# Remodelling an Antibody Interface on an RCK N-Terminal Domain

The target was a bacterial RCK N-terminal domain-containing protein, and the binder was an antibody Fv with a heavy chain (HC) and a light chain (LC), each numbered sequentially from its first residue.

Target: MKTREVFVVGDSLFAETLVEILGKSENISVIGTAPNSESALSLLEKQFPDAVIVAVADENAVAAFSPILVANPNLPIIHTDINTNQVQVITNQFIDAHITDLMDAIADLPDRDSGRDHKMSK

Starting design, HC then LC: VH: QVQLQQSGPELVKPGVSVKISCKASGYTSTSQLMYWVKQRPGQGLEWIGWIEPSSGNTKYNEKFKGKATLTADTSSSTASMQLSSLTSEDSAVYFCARANGYALEYWGQGTSVTVSS VL: DIVLTQSPASLAVSLGQRATISCRASESLEFLDINFLNWYQQKPGQPPKLLIYRDDKLASGIPARFSGSGSRTDFTLTINPVEADDVATYYCQQSLQLPLTFGSGTKLEIK

Predicted starting complex, target first:
């Protein structure tokens, strides 16, 4: 059974609660924490987790993780979005430069309408 | 066992500043944040802010920006809060606290600040 | 800010009976199937003492006569049976968002 190593960025009891819960899993190891993205960047230069979990309570979602994404483009980022009651998983995929692989990648994109259900609220 | 020892009570005049200290001992948790909480008589509990002692990073409740300043000295395991320009509204008991991973489990004994004219 | 409304503000209960304290949040406290609500007991001259975390989990050293229940916006602390040592003020507190906020408190007395 392979243990996944995660680094948690967060600045309150919300993030501390997630660290506690994740740390009880046999399959997950929390190898570090930081209260914000700036502090995380310096620590991530020396630590190599499988993913970064961004669990900030009161910041704009993009501002919370974009510094980490820019500095670590191949590092999966998991953003906990309290406002939408969702978890966003951000990963990168590199494919060879062949036209058919590009067309396949475009064809395999998720449907845009699945995230836009406002028409159903009426 | 985690213990938080706060400085003693303060009786001060309006307009001055006061500094409250909180010394940690017996700490073995990986939690890095020290939380500060205000309690006025009959008015319940208000979160002031937190400090990460290792980095000096802070976060403040907007209500306390300009009133409270949090600092820490890792060599002495001491966190401090300075309250500036004291008024009667600042008369309260102030607590430092640390989390056990999900809630504030470890609390200092409280420091009473009384602002008298 | 998430507002926590406690009721009643005060309550008198006979020894051996059940005490029930309500906490209502202005927004849901549920995320990832976790309810981010804690309960504290405070006696005069003492700091708050953690009783219940994450809605219904009993903190270390707290007797089983304390229990929590609820979800999303509506939470209850139950003390059954009430003992003389339970005379205190009880506070709920949400840990989902900053600023951290506390309920206004419920004072328990023995009648």
């Amino acid at each position: 059974m392979k243990t996944r190593e995660v680094f948690v960025v967060g600045d309150s009891l919300f993030a501390e609660t997630l660290v506690e819960i994740l740390g009880k899993s046999e399959n997950i190891s929390v190898i570090g924490t930081a209260p914000n993205s700036e502090s995380a960047l310096s620590l991530l230069e020396k630590q190599f987790p499988d993913a970064v979990i961004v669990a900030v309570a009161d910041e704009n979602a993009v501002a919370a993780f974009s510094p980490i994404l820019v500095a670590n483009p191949n590092l999966p980022i998991i953003h906990t979005d309290i406002n939408t009651n969702q978890v966003q998983v951000i990963t990168n995929q590199f494919i060879d430069a062949h036209i058919t692989d590009l067309m396949d990648a475009i064809a395999d994109l998720p449907d845009r309408d699945s995230g836009r259900d406002h028409k159903m609220s009426k | 066992q985690v213990q938080l020892q706060q400085s003693g009570p303060e009786l001060v005049k309006p307009g001055v500043s006061v500094k409250i200290s909180c010394k940690a001992s017996g700490y073995t948790s990986t939690s890095q944040l020290m939380y500060w909480v205000k309690q006025r008589p009959g008015q319940g509990l208000e979160w002031i802010g937190w400090i990460e002692p290792s980095s000096g990073n802070t976060k403040y409740n907007e209500k306390f920006k300009g009133k409270a300043t949090l600092t820490a000295d890792t060599s002495s395991s001491t966190a401090s809060m300075q309250l500036s320009s004291l008024t009667s509204e600042d008369s309260a008991v102030y607590f430092c606290a640390r989390a056990n991973g999900y809630a504030l489990e470890y609390w200092g004994q409280g420091t009473s600040v009384t602002v008298s004219s | 800010d998430i507002v926590l409304t406690q009721s009643p503000a005060s309550l008198a209960v006979s020894l051996g009976q059940r005490a029930t304290i309500s906490c209502r949040a202005s927004e849901s406290l549920e995320f990832l199937d976790i309810n981010f609500l804690n309960w504290y007991q405070q006696k005069p001259g003492q700091p708050p003492k953690l009783l219940i975390y994450r809605d219904d989990k009993l903190a270390s050293g707290i007797p089983a006569r304390f229990s929590g229940s609820g979800s999303r916006t509506d939470f209850t602390l139950t003390i059954n049976p009430v003992e003389a040592d339970d005379v205190a003020t009880y506070y709920c507190q949400q840990s989902l968002q900053l600023p951290l906020t506390f309920g206004s408190g419920t004072k328990l007395e023995i009648k």

Every structure and every statement about binding below was computed, not measured in a laboratory.

## 1. HC L33F, HC A103T and LC E30F

Flagging HC L33F, HC A103T and LC E30F: probably tighter than the reference, here the starting design. The triple mutant became the new reference. In CDR-H1, L33 had only grazed target D11, S12 and E16, whereas F33 packed against D11, E16 and P35. The replacements at HC 103 (CDR-H3) and LC 30 (CDR-L1) still made only slight contact, with target L13 and N85 respectively. The larger aromatic side chain at HC 33 may have helped by covering more of the target, but the three replacements were not separated.

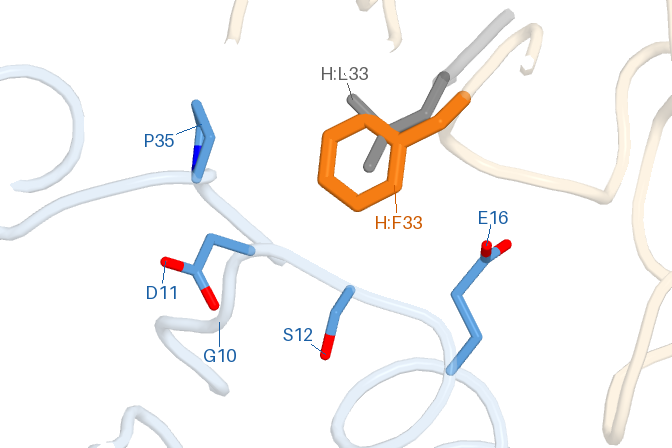
Close-up of HC L33F, with the old side chain in gray, the new one in orange and target residues G10, D11, S12, E16 and P35 in blue. The close-ups each come from a single predicted structure, whose polar contacts are dashed; the text goes by what most predictions agree on, which may be fewer bonds.

## 2. HC A99I, HC T103M and LC L98N

What the HC A99I, HC T103M and LC L98N mutant was predicted to do to binding, relative to the reference, was reduce it greatly. The reference was kept. LC L98, in CDR-L3, had packed on target D11 and S12. N98 hydrogen-bonded to D11, including its backbone, but kept packing only on S12. In CDR-H3, I99 gained packing on E16, while M103 held no lasting contact. HC Y102 also lost its hydrogen bond to target K24. Exchanging a greasy side chain for a polar one at LC 98 may have cost more than the new hydrogen bonds returned.

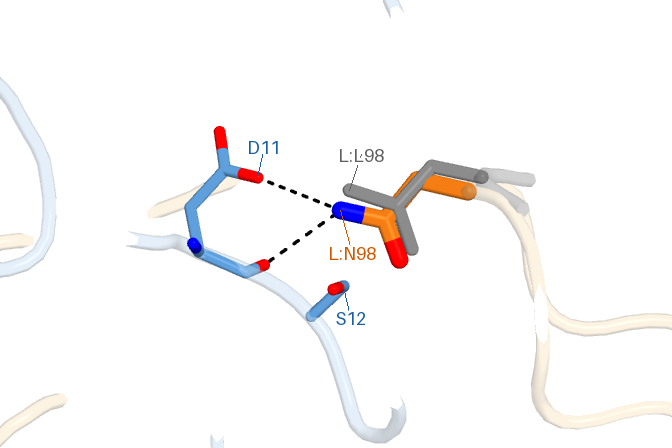
Close-up of LC L98N beside target residues D11 and S12.

## 3. HC Y35S and HC Y102N

HC Y35S with HC Y102N vs. the reference: predicted to be much weaker, so the reference stood. In the reference, Y35 of CDR-H1 packed on target L13 and hydrogen-bonded to the L13 backbone and to E16. Y102 of CDR-H3 packed on E20 and hydrogen-bonded to K24, while its own backbone bonded to T17. The mutant's placement on the target could not be predicted reliably, so its contacts cannot be read. A likely reason is that two large aromatic side chains gave way to small polar ones.

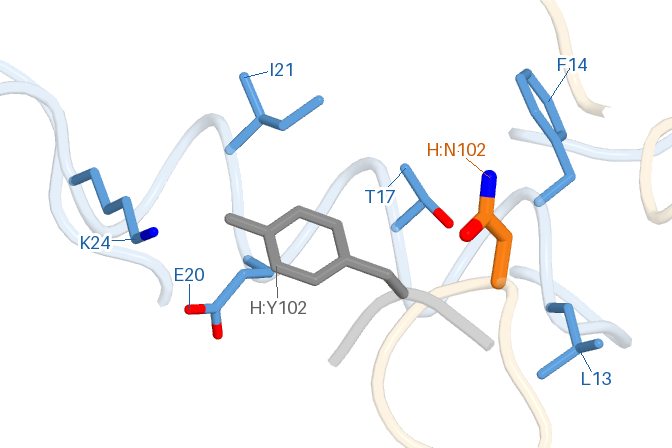
Close-up of HC Y102N, the mutant laid onto the earlier design's pose, with target residues L13, F14, T17, E20, I21 and K24.

## 4. HC F33A and LC L98Y

Entry HC F33A with LC L98Y had a predicted effect that was strongly unfavorable for binding, and the reference was unchanged. F33 had packed on target D11, E16 and P35, and L98 on D11 and S12, so both replacements fell around the same acidic residue. The model gave no dependable arrangement for the mutant. Alanine offers much less surface than phenylalanine, which may have contributed, but the pair cannot show how much of the loss belonged to tyrosine at LC 98.

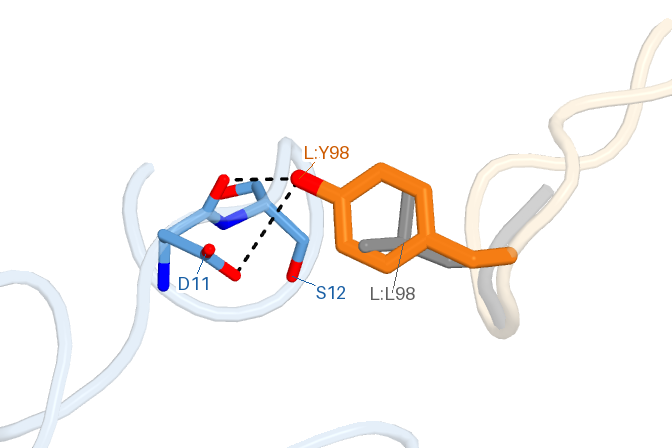
Close-up of LC L98Y beside target residues D11 and S12.

## 5. HC Y102T, HC L104Y and LC F31Y

Flagging HC Y102T, HC L104Y and LC F31Y: probably far looser than the reference, which was retained. In CDR-L1, Y31 kept all the packing of F31, on target F14, T80, D81, I82, N85 and Q86, and added hydrogen bonds to the backbones of D81 and Q86. The CDR-H3 changes went the other way. T102 kept its packing on E20 but lost the bonds to T17 and K24, and Y104 lost the packing of L104 on L13. The salt bridge from HC K59 to D11 also disappeared. The losses around CDR-H3 probably outweighed the gains at LC 31.

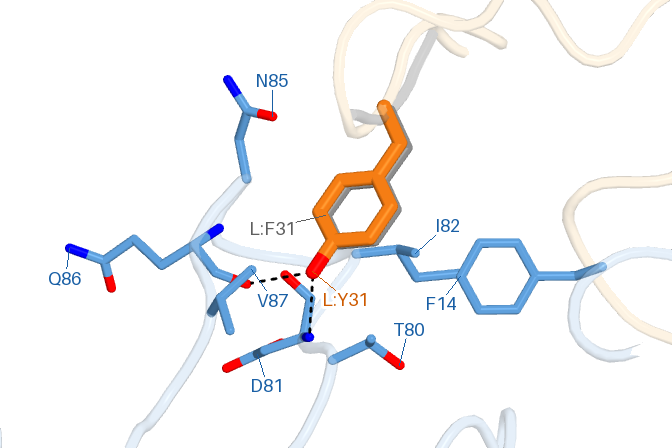
Close-up of LC F31Y with target residues F14, T80, D81, I82, N85, Q86 and V87.

## 6. HC F33A, LC F30E and LC L98E

What the HC F33A, LC F30E and LC L98E mutant was predicted to do to binding, relative to the reference, was weaken it severely. The reference was kept. A33 made no stable contact where F33 had packed on target D11, E16 and P35. E98 still packed on S12 but placed a negative charge near the negative D11, a probable source of repulsion. E30, like F30, merely brushed N85. The hydrogen bonds from HC Y35 to E16 and from HC W50 to the D11 backbone were also lost.

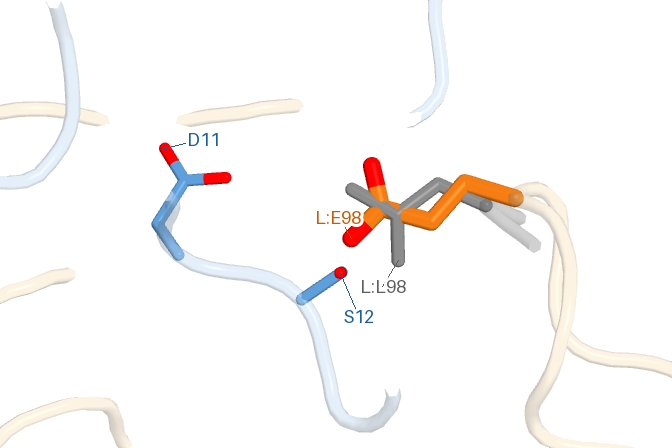
Close-up of LC L98E beside target residues D11 and S12.

## 7. HC Q32H and LC F31W

HC Q32H with LC F31W vs. the reference: predicted to be much weaker, with no change of reference. Q32, in CDR-H1, had met target E16 through its backbone rather than its side chain. F31 had packed across F14, T80, D81, I82, N85 and Q86. No trustworthy pose emerged for the mutant, so the contacts do not explain the result. One possibility is that the bulkier tryptophan did not fit where phenylalanine had.

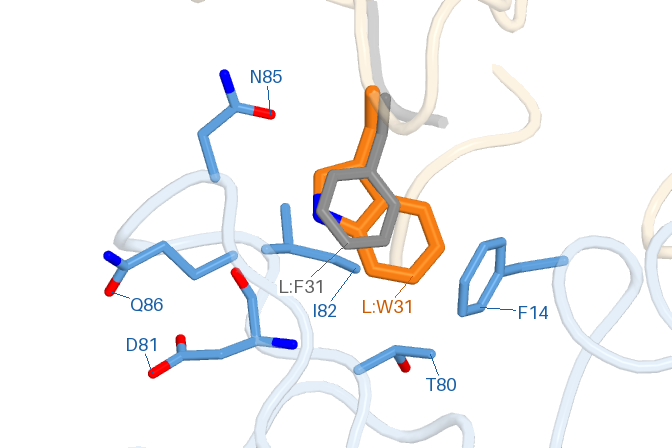
Close-up of LC F31W, the mutant laid onto the earlier design's pose, with target residues F14, T80, D81, I82, N85 and Q86.

## 8. LC F31Y and LC Q97K

Entry LC F31Y with LC Q97K had a predicted effect that was favorable for binding, and this mutant became the new reference. Y31 preserved the packing of F31 and added hydrogen bonds to the backbones of target D81 and Q86. In CDR-L3, Q97 had only skimmed I82, whereas K97 packed on it and hydrogen-bonded to N83. The tyrosine hydroxyl and the longer, charged lysine probably supplied polar contacts without sacrificing packing, though their shares cannot be divided.

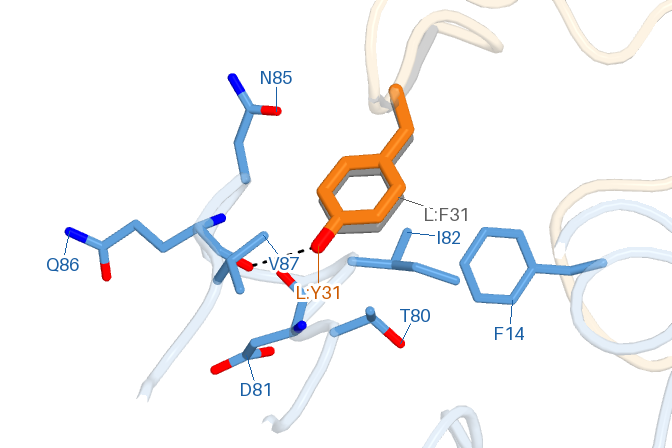
Close-up of LC F31Y with target residues F14, T80, D81, I82, N85, Q86 and V87.

## 9. HC Q32N and HC F33N

Flagging HC Q32N and HC F33N: probably looser than the reference, which stayed in place. N32 lost the backbone hydrogen bond to target E16. N33 hydrogen-bonded to the D11 backbone, but the packing of F33 on D11, E16 and P35 was gone. Nearby, HC W50 gave up its own bond to the D11 backbone and its packing on P35, while gaining packing on S12. A small polar side chain was probably a poor substitute for the aromatic ring at HC 33.

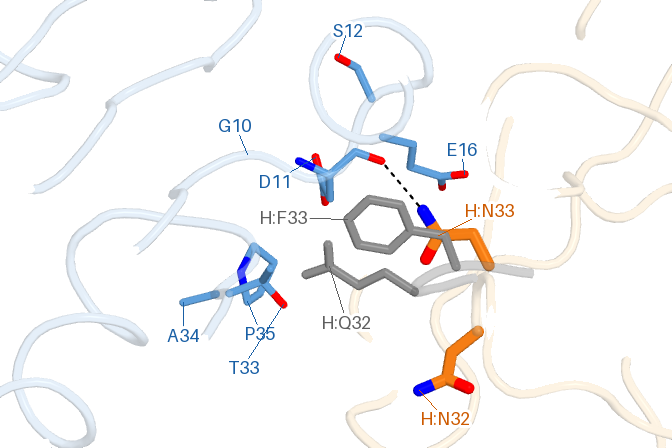
Close-up of HC Q32N and HC F33N with target residues G10, D11, S12, E16, T33, A34 and P35.

## 10. HC F33L, LC S95T and LC L100I

What the HC F33L, LC S95T and LC L100I mutant was predicted to do to binding, relative to the reference, was reduce it. The reference was kept. Both CDR-L3 replacements maintained their packing on target L13, and T95 retained the backbone pairing with F14. L33, by contrast, only grazed E16, and HC Y35 lost its hydrogen bond to the L13 backbone. The contacts therefore point towards HC 33, where leucine lacks the aromatic ring of phenylalanine, without proving that it was responsible.

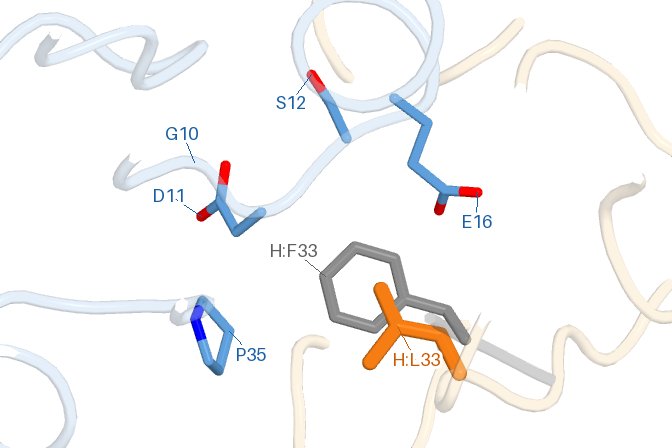
Close-up of HC F33L with target residues G10, D11, S12, E16 and P35.

## 11. HC S31R, LC S95A and LC L100V

HC S31R with LC S95A and LC L100V vs. the reference: predicted to be much weaker, so the reference stood. R31, in CDR-H1, gained packing on target E16 and T33 and hydrogen bonds to T33 and the G10 backbone, where S31 had hardly met E16. A95 kept its contacts with L13 and F14, but the smaller V100 only touched L13 lightly. HC F33 stopped packing on E16, and HC Y35 lost its bond to the L13 backbone. The new arginine contacts may have come at the expense of these neighbors.

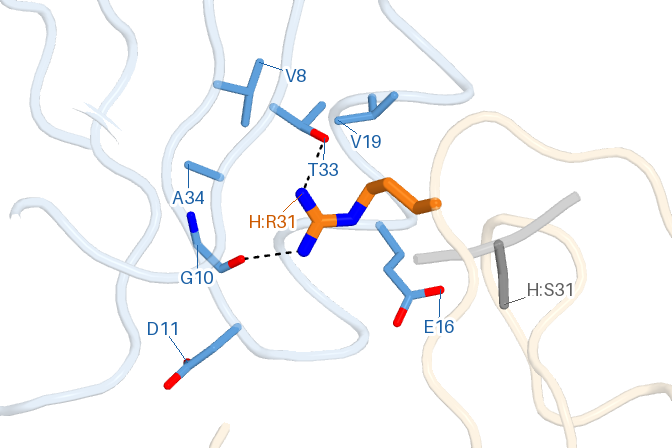
Close-up of HC S31R with target residues V8, G10, D11, E16, V19, T33 and A34.

## 12. HC F33Y and LC F36G

Entry HC F33Y with LC F36G had a predicted effect that was strongly unfavorable for binding, and the reference was unchanged. F33 had packed on target D11, E16 and P35, while F36, in CDR-L1, had packed on F14 and T17. The mutant's pose was too uncertain to interpret. Glycine has no side chain with which to replace F36, a plausible cause of the loss, but the effect of Y33 remained unresolved.

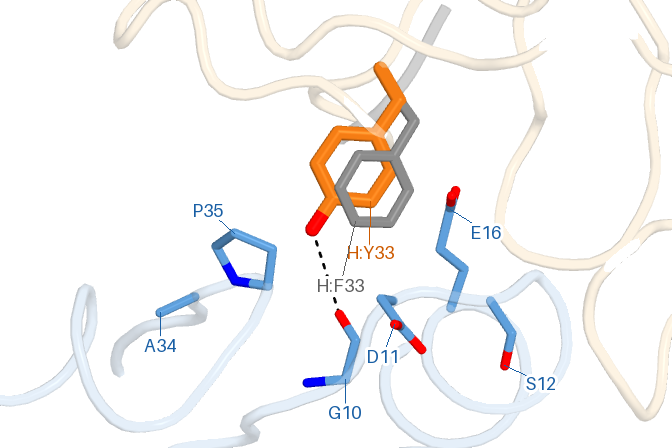
Close-up of HC F33Y with target residues G10, D11, S12, E16, A34 and P35.

## 13. HC L104G and LC F30W

Flagging HC L104G and LC F30W: probably far looser than the reference, which was retained. L104 had packed on target L13 from CDR-H3, whereas F30 had only slight contact with N85. The model did not settle on a pose for the mutant. Removing the hydrophobic side chain at HC 104 is the likelier cause, given how little F30 had contributed, but the pair was not separated.

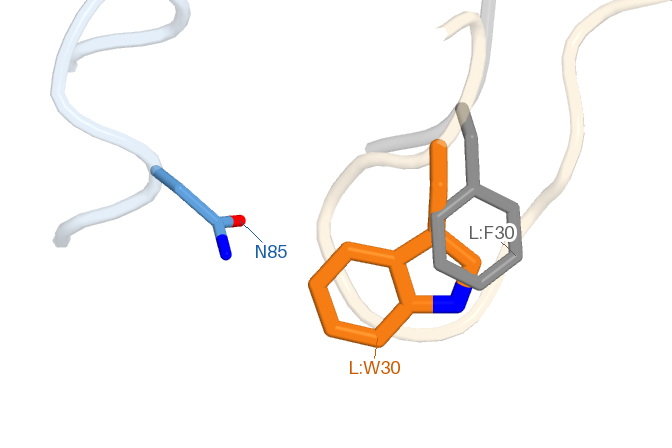
Close-up of LC F30W beside target residue N85.

## 14. HC Q32K, HC T103L and LC Y31F

What the HC Q32K, HC T103L and LC Y31F mutant was predicted to do to binding, relative to the reference, was weaken it severely. The reference was kept. K32 held the backbone bond to target E16 and added hydrogen bonds to T33, including its backbone. L103, like T103, scarcely met L13. F31 lost the bonds to the D81 and Q86 backbones, along with packing on Q86. Losing the tyrosine hydroxyl probably hurt, but HC Y102 also lost its bond to K24, and HC G101 its backbone pairing with T17.

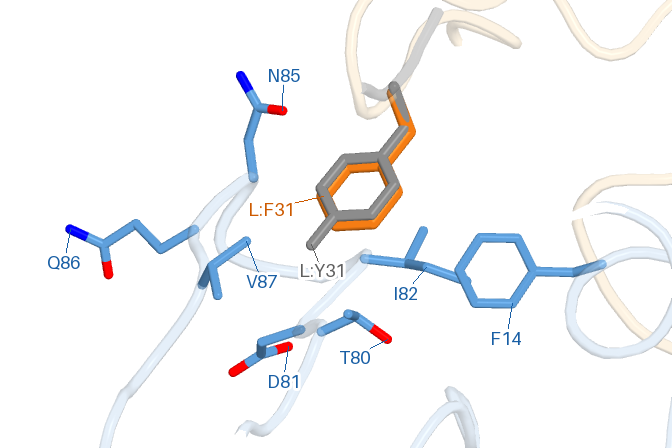
Close-up of LC Y31F with target residues F14, T80, D81, I82, N85, Q86 and V87.

## 15. HC F33L and LC Y31F

HC F33L with LC Y31F vs. the reference: predicted to be much weaker, with no change of reference. L33 only grazed target E16, losing the packing on D11 and P35. F31 again lacked the hydrogen bonds to the D81 and Q86 backbones. HC Y35 lost its bond to the L13 backbone, and HC Y102 its packing on E20. The mutant probably suffered from having less aromatic surface at one site and no hydroxyl at the other.

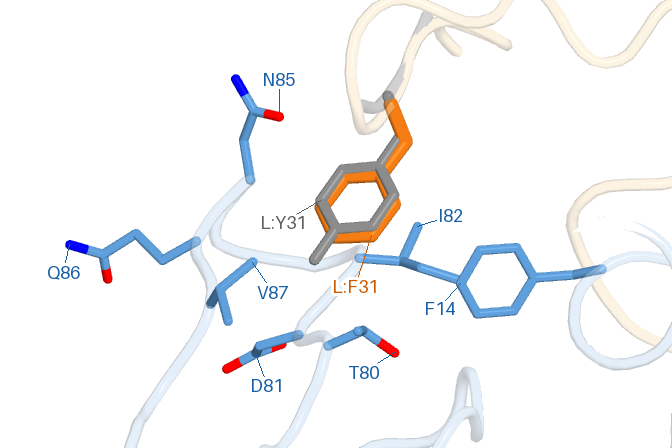
Close-up of LC Y31F with target residues F14, T80, D81, I82, N85, Q86 and V87.

## 16. HC Y35D and LC Y31S

Entry HC Y35D with LC Y31S had a predicted effect that was strongly unfavorable for binding, and the reference was unchanged. Y35 had packed on target L13 and bonded to its backbone and to E16. Y31 had spanned F14, T80, D81, I82, N85 and Q86. No reliable pose was obtained. Both replacements removed an aromatic ring, and D35 would also have brought a negative charge to a site that had contacted the acidic E16, which probably made matters worse.

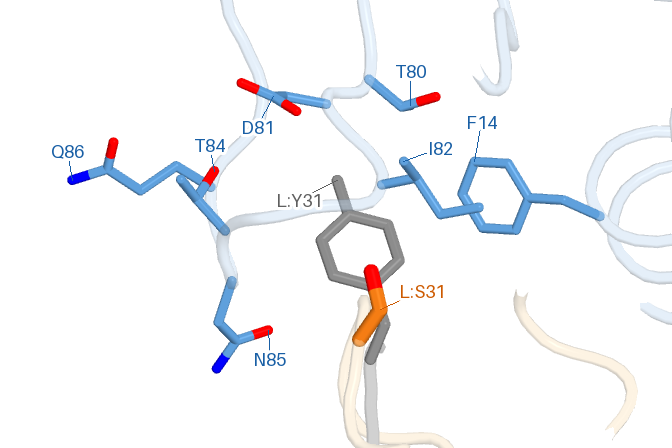
Close-up of LC Y31S with target residues F14, T80, D81, I82, T84, N85 and Q86.

## The best design

The overall best was the mutant from section 8, predicted to bind far better than the starting design. It carried HC L33F, HC A103T, LC E30F, LC F31Y and LC Q97K.

Best design, HC then LC: VH: QVQLQQSGPELVKPGVSVKISCKASGYTSTSQFMYWVKQRPGQGLEWIGWIEPSSGNTKYNEKFKGKATLTADTSSSTASMQLSSLTSEDSAVYFCARANGYTLEYWGQGTSVTVSS VL: DIVLTQSPASLAVSLGQRATISCRASESLFYLDINFLNWYQQKPGQPPKLLIYRDDKLASGIPARFSGSGSRTDFTLTINPVEADDVATYYCQQSLKLPLTFGSGTKLEIK

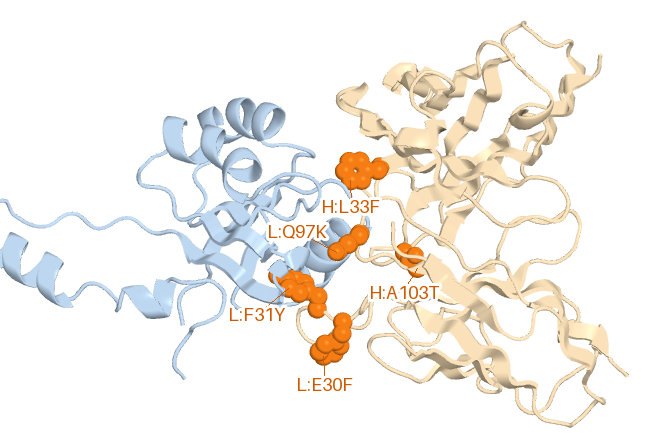
The whole final complex, with the target in pale blue, the binder in pale orange and the side chains that differ from the start as orange spheres.

## What this target wants from a binder

The predictions favor a largely aromatic and hydrophobic surface, finished with well-placed polar groups. At HC 33, phenylalanine fits best against target D11, E16 and P35. Mutants with alanine, asparagine, leucine or tyrosine there all fared worse, though always alongside other replacements. HC Y35 and HC Y102 appear to serve as both packing and hydrogen-bonding residues, and no mutant that replaced either one did well. HC L104 is best left hydrophobic, facing L13.

On the light chain, position 31 favors tyrosine, which combines broad packing with bonds to the D81 and Q86 backbones. Phenylalanine keeps most of that packing but not the bonds, and the mutants with tryptophan or serine fared much worse. Lysine at LC 97 is promising beside I82 and N83, but it was tried only together with Y31. LC L98 favors a medium-sized hydrophobic side chain near D11 and S12: mutants with asparagine, tyrosine or glutamate all lost heavily, and glutamate adds a negative charge beside D11. LC F36 probably needs its bulk against F14 and T17.

The predictions advise against shrinking the aromatic residues, placing negative charge near D11 or E16, and judging a replacement by its new contacts alone. R31 and K32 on the heavy chain both gained hydrogen bonds in mutants that were predicted to be much weaker. Because every mutant combined replacements, these lessons are best treated as hypotheses to be tested one residue at a time.